Q: The target is a bacterial DUF1843 domain-containing protein: METSELAKILVALGCPSEKSSEMAAQLDKRAKQLAEQKSRAYDEALQHLLQLMKQGWAAQDRSQ

The starting nanobody, numbered sequentially like the target, is: EVQLVESGGGLVQPGGSLRLSCAASGFTFSDAYMHWVRQAPGKGLEWIGRISDSGSTVYAPSLKSLVTISRDNSKNTLYLQMNSLRAEDTATYYCVRALDFGGRFFYPHWGQGTTVTVSS

Predicted structure:
């Protein structure tokens, strides 16, 4: 996925727009690393990373 | 440059204990929320827990009786203590620095991981 599309997704999820390009680059880099390390498609690795964010957010909400 | 280096992984027998470490540099460690995540072979990413800048911890419900996260700010080091290890705990374990925007964590900075294998 292009980083400009990732940046839009991150803004929709709550990332400030002025940080979104850097955060999208980091997310793209991590998805590529995971795809290579675990022999998975990029889209699957990216999906796992987005699901991980949701796990952390739900746990934080419960602790409040 | 943010760097996170996990260590302490290896082969352990079922029922055993293991402590993982994560050496951090390139940011103010004492201000950061630090997270542990893992990925078992063939599985997605699983959130284990996090420790706040003040030392407050939150864990995944399925793991909270088995794991303890701690930090030593004087050594810029994050720890994960794991007890009563089982075969399903076999995974690569990652140290992650989170950024918090509006109560939502984003995970831009990851270590390379340390592998734990639980096998008889």

A: Every structure and binding outcome here is predicted by computation rather than measured.

Q: The first step changes the binder's CDR3 loop: Phe101 to Glu, Arg104 to His and Tyr107 to Arg. What happens?

A: The combination is predicted to be severely damaging. In the parent sequence, Phe101 lies against the target's Cys15, Pro16, Lys19 and Met23, Arg104 engages its Leu13 and Trp57, and Tyr107 covers its Leu52 and Met53. The variant cannot be placed reliably. Two new charges facing largely nonpolar surfaces may be responsible, but the effects cannot be separated.

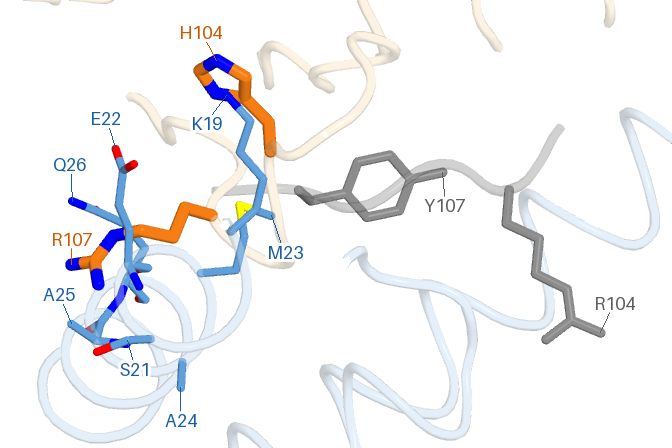
Tyr107 to Arg and Arg104 to His are laid onto the parent's pose, with old side chains gray, new ones orange and target residues, including Lys19, Met23 and Gln26, blue. The close-ups each come from a single predicted structure, whose polar contacts are dashed; the text counts only contacts that most of the models share.

Q: What about Phe106 to Tyr, in the same loop?

A: It is predicted to be tolerated, with no gain, and is not kept. Phe106 nestles among the target's Leu10, Leu13, Gly14, Cys15, Met23, Met53 and Trp57. Tyrosine instead lies against the target's Glu22, Met23 and Gln26, hydrogen bonding to Glu22. Its hydroxyl may prefer these more polar surroundings.

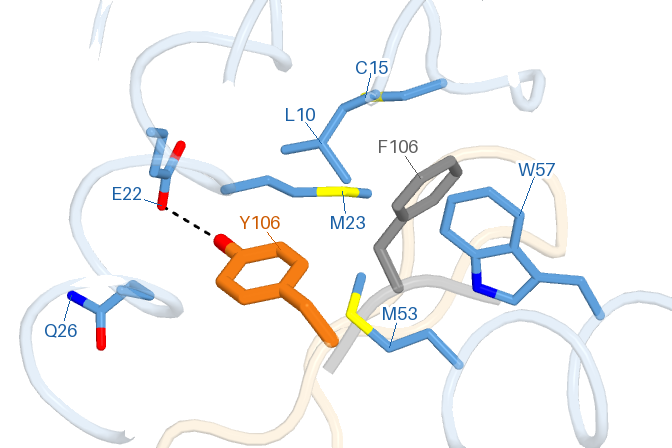
Phe106 to Tyr is shown with target residues including Glu22, Met23, Gln26 and Trp57.

Q: And Arg104 to Lys?

A: That variant is predicted to bind more weakly. Both side chains hydrogen bond to the backbone of target Leu13 and rest on target Trp57, so the contacts do not explain the loss. Keeping the positive charge is apparently not enough.

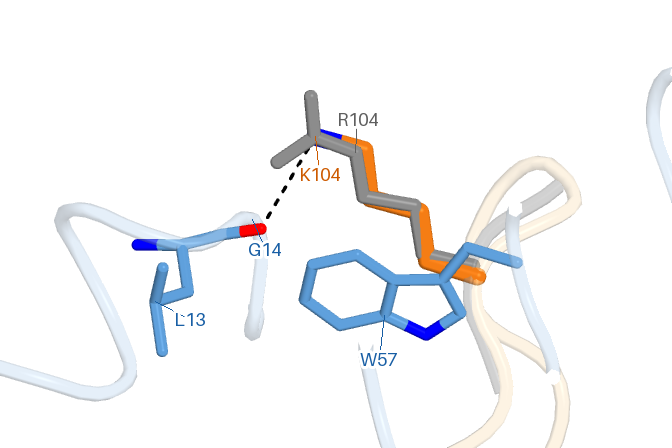
Arg104 to Lys appears beside target Leu13, Gly14 and Trp57.

Q: How does Tyr107 to Asn fare?

A: It comes out far behind in the prediction. The tyrosine ring covers target Leu52 and Met53, whereas asparagine leaves no dependable binding arrangement. A small polar amide is probably a poor partner for those two greasy side chains.

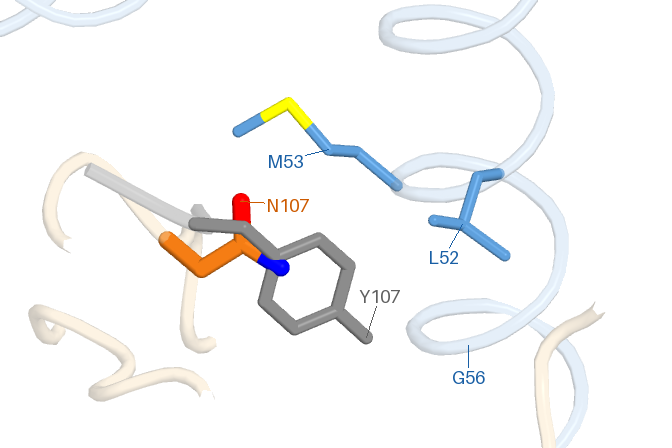
Tyr107 to Asn is drawn with target Leu52, Met53 and Gly56.

Q: Suppose Val58 to Ile in CDR2 comes with Phe106 to Trp and Tyr107 to Ile?

A: Together they are predicted to be tolerated, and the parent sequence stays. Ile58 keeps valine's contacts with target Ala59 and Ser63 and adds Gln60. Trp106 meets the same residues as phenylalanine, and Ile107 still touches target Leu52 and Met53. Preserving nonpolar character may explain the even result, although individual gains and losses could cancel.

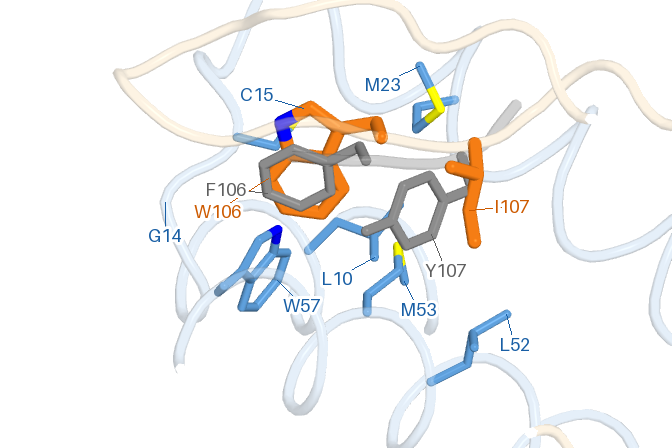
Phe106 to Trp and Tyr107 to Ile appear among target residues including Met23, Leu52, Met53 and Trp57.

Q: What comes of Val58 to Leu, Arg104 to Tyr and, also in CDR3, Pro108 to Ile?

A: This is expected to be a much weaker binder. The parent sequence sets Val58 against target Ala59 and Ser63, Arg104 against target Leu13 and Trp57, and Pro108 against target Met23 and Gln26. The variant has no trustworthy placement. Losing arginine is a plausible cause, given the lysine result, but this step does not isolate it.

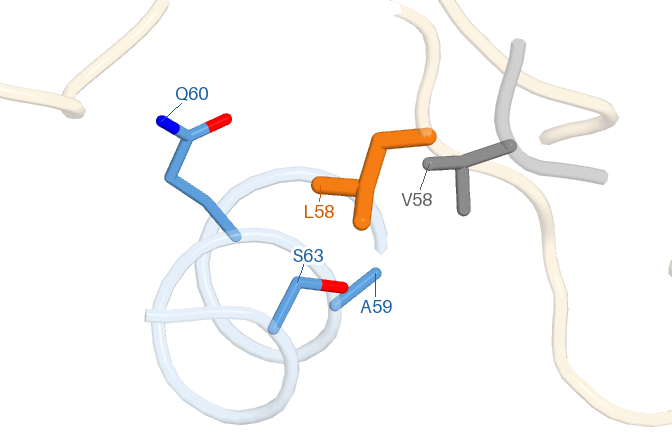
Val58 to Leu is shown beside target Ala59, Gln60 and Ser63.

Q: What does Arg50 to Gln do in CDR2?

A: It is predicted to be advantageous, and the variant becomes the parent sequence. Glutamine keeps the hydrogen bond to target Gln60 and also lies snugly against that residue. Binder Arg104 gains a hydrogen bond to the backbone of target Gly14 and a salt bridge with target Asp61, while framework contacts with target Lys38 and Arg40 disappear. The benefit may come from this wider adjustment.

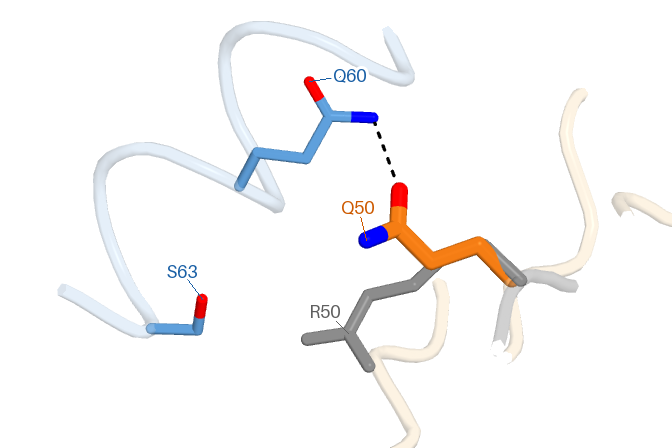
Arg50 to Gln is drawn with target Gln60 and Ser63.

Q: On that background, how does Tyr107 to Pro compare?

A: It is predicted to bind far more weakly. Proline still touches target Met53 but loses tyrosine's contact with Leu52. Its small ring covers less surface, and its constrained backbone may also disturb the loop.

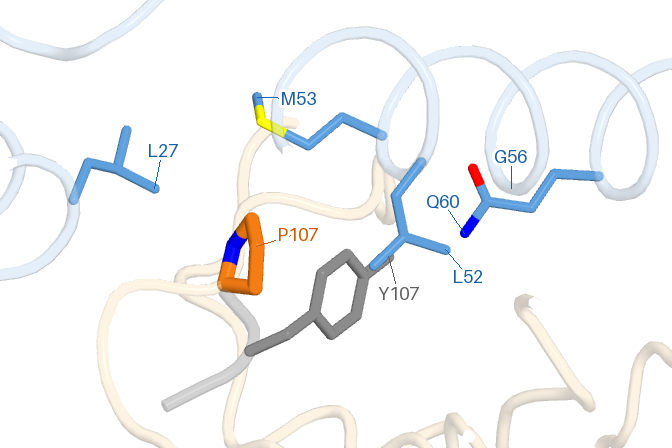
Tyr107 to Pro appears with target residues including Leu52, Met53 and Gly56.

Q: And Tyr107 to Asn, now with Gln50 in the binder?

A: Again it is predicted to be very damaging. Asparagine only grazes target Leu52 and Met53, where tyrosine makes firm contact, and the binder shifts on the target. The same outcome in two backgrounds suggests that this position needs substantial nonpolar surface.

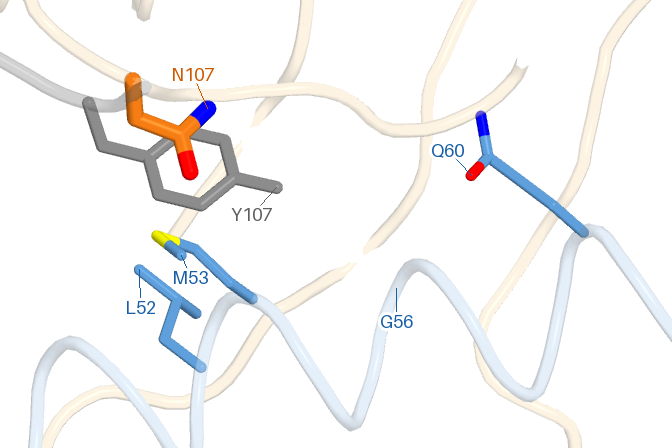
Tyr107 to Asn is shown near target Leu52, Met53, Gly56 and Gln60.

Q: The next step combines Gln50 to Arg with the CDR3 substitutions Leu99 to Ala and Tyr107 to Phe. What is the result?

A: It comes out ahead in the prediction, and all three carry forward. The restored Arg50 keeps only the hydrogen bond to target Gln60. Ala99 touches target Met23, whereas leucine has no consistent contact in the parent sequence. Phe107 retains target Leu52 and Met53, a nonpolar patch that may have no use for tyrosine's hydroxyl. No one substitution can take the credit.

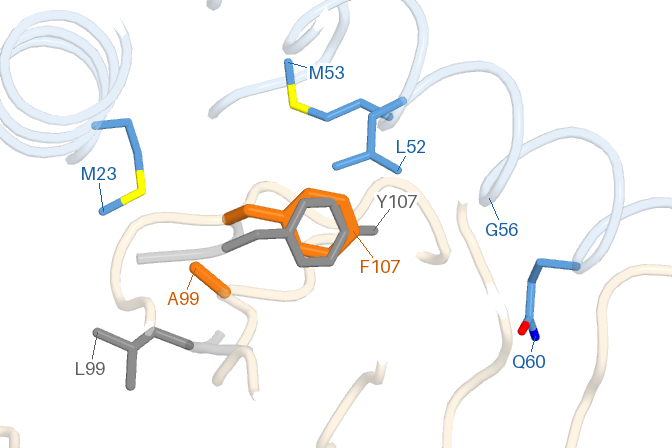
Tyr107 to Phe and Leu99 to Ala appear with target residues including Met23, Leu52 and Met53.

Q: What about Arg50 to Ser and Tyr59 to Phe in CDR2, plus His109 to Tyr in CDR3?

A: A far weaker binder is expected, and no convincing complex emerges. Beforehand, Arg50 hydrogen bonds to target Gln60, binder Tyr59 merely brushes target Ala59, and His109 has no stable target contact. Serine may be too short for that hydrogen bond, or the other substitutions may alter the loops' shape.

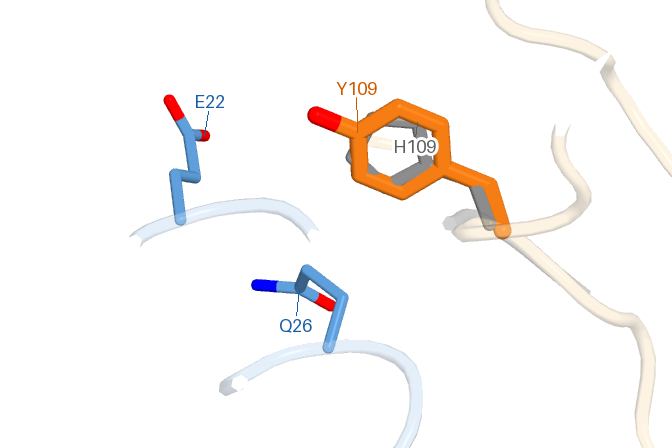
His109 to Tyr is drawn with target Glu22 and Gln26.

Q: How does Val58 to Leu do alone?

A: It comes out about level in the prediction and is not adopted. Leucine adds target Gln60 to valine's contacts with Ala59 and Ser63. There seems to be room for a larger aliphatic side chain, but little reward for it.

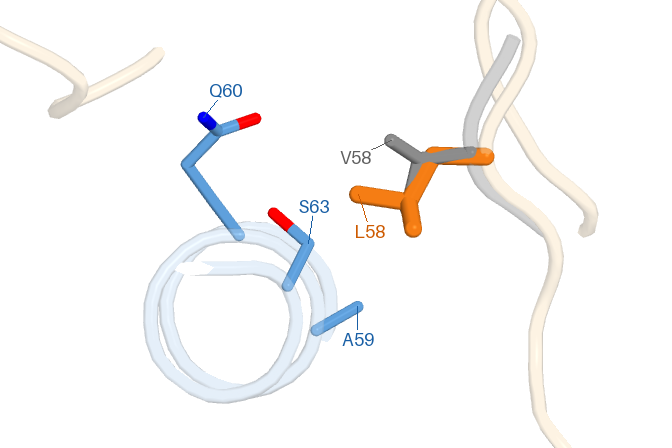
Val58 to Leu appears alongside target Ala59, Gln60 and Ser63.

Q: And Pro108 to Thr?

A: This variant is predicted to bind more tightly and becomes the parent sequence. Proline touches target Met23 and Gln26, and threonine only Met23, so the local contacts do not explain the gain. Elsewhere, the backbone of binder Gly103 gains a hydrogen bond to target Gln60 and binder Phe105 reaches target Met53, while some framework contacts are lost. Removing proline's constraint may let CDR3 settle better.

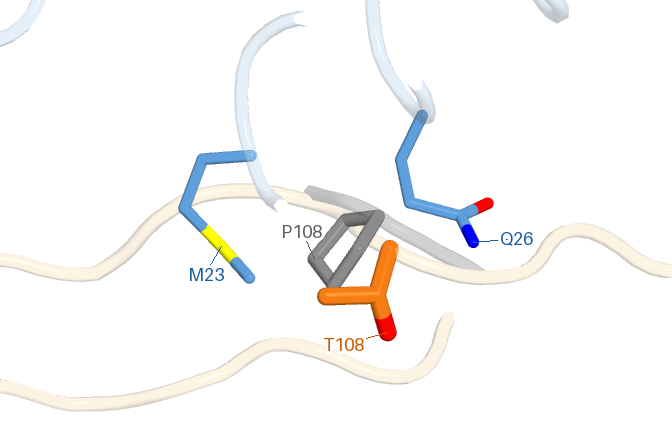
Pro108 to Thr is shown with target Met23 and Gln26.

Q: What follows from Phe105 to Tyr in CDR3?

A: The substitution is predicted to be highly damaging. Both rings lie against target Met53, Gly56, Trp57 and Gln60, and the backbone hydrogen bond to Trp57 survives. Tyrosine even adds a hydrogen bond to the backbone of target Gly56, so the contacts do not account for the drop. Stripping water from the hydroxyl might cost more than that bond repays.

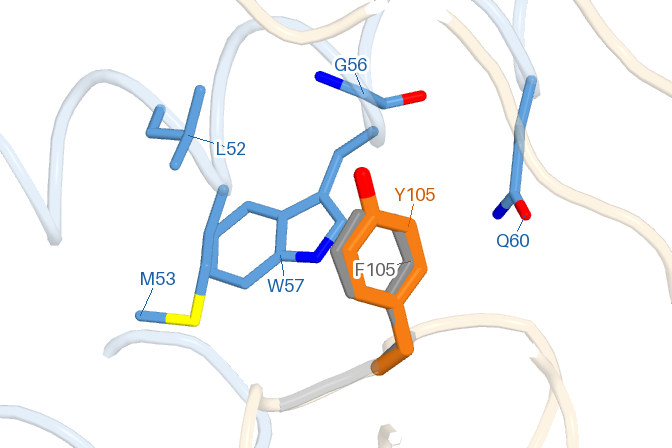
Phe105 to Tyr appears among target Leu52, Met53, Gly56, Trp57 and Gln60.

Q: Where does Phe107 to Ile land?

A: It comes out behind in the prediction. Isoleucine keeps the contacts with target Leu52 and Met53, though binder Ala99 loses target Met23 and framework Leu45 gains contacts. A branched side chain may cover the patch less well than a flat ring. The earlier even result with isoleucine is relative to tyrosine and includes two other substitutions.

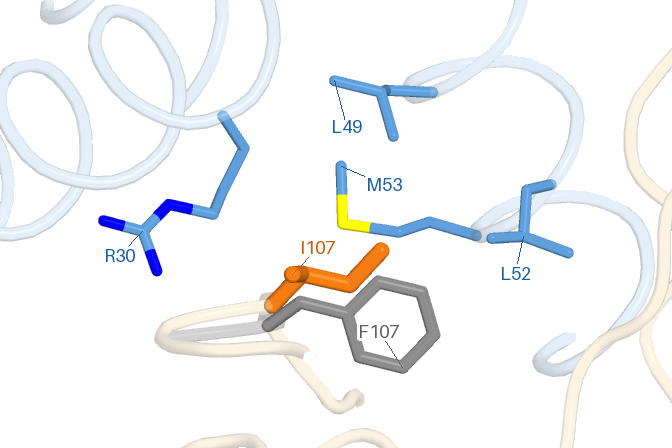
Phe107 to Ile is drawn with target Arg30, Leu49, Leu52 and Met53.

Q: What about Val58 to Leu, now that the binder carries Thr108?

A: It is again predicted to be tolerated, and valine stays. Leucine touches target Ala59 and Gln60 but gives up valine's contact with Ser63. This fits a position that is fairly indifferent to the exact aliphatic shape.

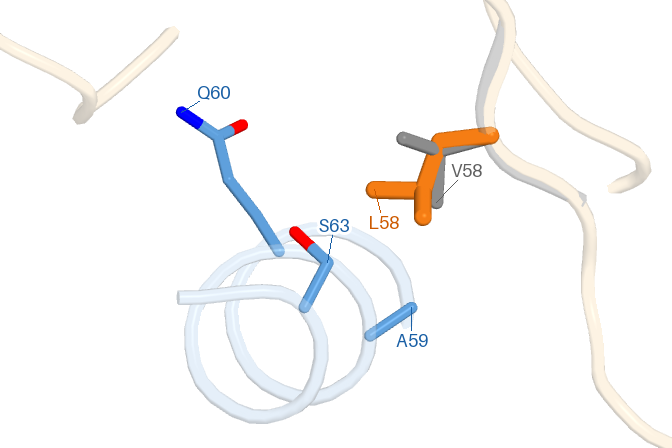
Val58 to Leu is shown near target Ala59, Gln60 and Ser63.

Q: What does Arg104 to Trp give?

A: Much weaker binding is predicted. Arginine's hydrogen bond to the backbone of target Leu13 and its contact with Trp57 give way to a complex too uncertain to interpret. A rigid, bulky indole probably cannot mimic a long, flexible side chain tipped with several hydrogen bond donors.

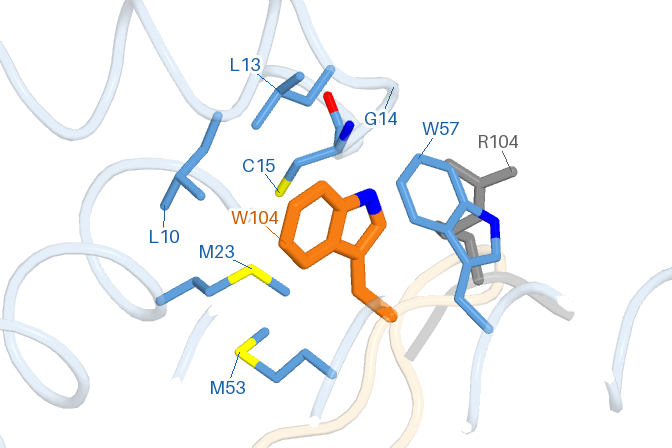
Arg104 to Trp appears with target residues including Leu13, Gly14 and Trp57.

Q: And Gly103 to Asn, Arg104 to Ile and Phe105 to Met together?

A: They fall far behind in the prediction, with no reliable placement. In the parent sequence, Gly103 hydrogen bonds through its backbone to target Gln60, Arg104 engages target Leu13 and Trp57, and Phe105 lies along the target helix from Met53 to Gln60. Losing glycine's flexibility, arginine's donors or the aromatic ring could each contribute.

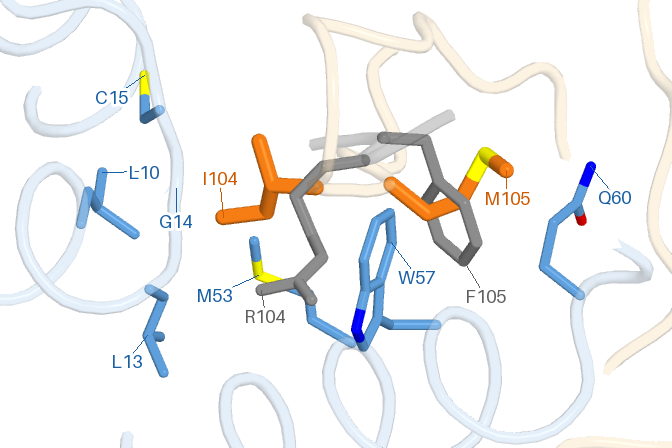
Arg104 to Ile and Phe105 to Met are drawn with target residues including Leu13, Met53, Trp57 and Gln60.

Q: Which design is best overall?

A: It carries Leu99 to Ala, Tyr107 to Phe and Pro108 to Thr, with position 50 back at arginine, and is expected to be a far stronger binder than the starting design. Its sequence is: EVQLVESGGGLVQPGGSLRLSCAASGFTFSDAYMHWVRQAPGKGLEWIGRISDSGSTVYAPSLKSLVTISRDNSKNTLYLQMNSLRAEDTATYYCVRAADFGGRFFFTHWGQGTTVTVSS

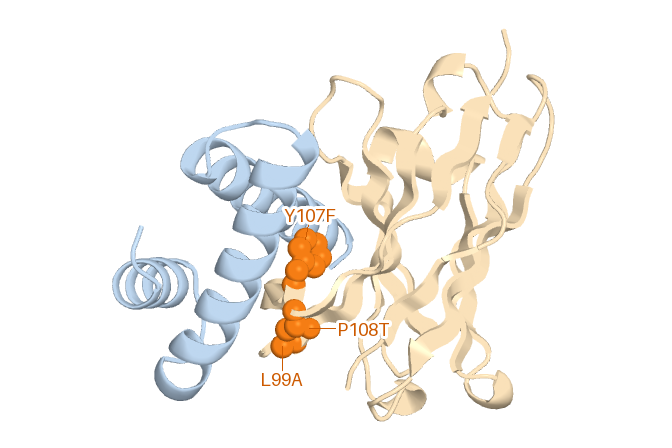
The whole final complex shows the target in pale blue and the binder in pale orange, with side chains that differ from the start as orange spheres.

Q: So what does this target want from a binder?

A: The predictions favor an aromatic CDR3 spread over the target's nonpolar surface around Met23, Leu52, Met53 and Trp57. Binder position 105 prefers phenylalanine to tyrosine, and 107 does best with an aromatic ring. Position 106 accepts tyrosine as well as phenylalanine, and tryptophan in combination. Arginine is favored at 104, where it reaches the backbone of target Leu13.

Around that core, binder Phe101, Ala99 and Thr108 meet target Met23, though only threonine's predicted benefit is isolated. Framework Val37, Leu45, Trp47 and Trp110, never varied, surround target Leu52. In CDR2, arginine or glutamine at 50 hydrogen bonds to target Gln60, and 58 accepts similar aliphatic side chains.

The predictions argue against asparagine or proline at binder position 107, an added hydroxyl at 105 and replacing Arg104, even with lysine. They favor a well-matched nonpolar core, and an extra hydrogen bond or contact does not by itself make a better design.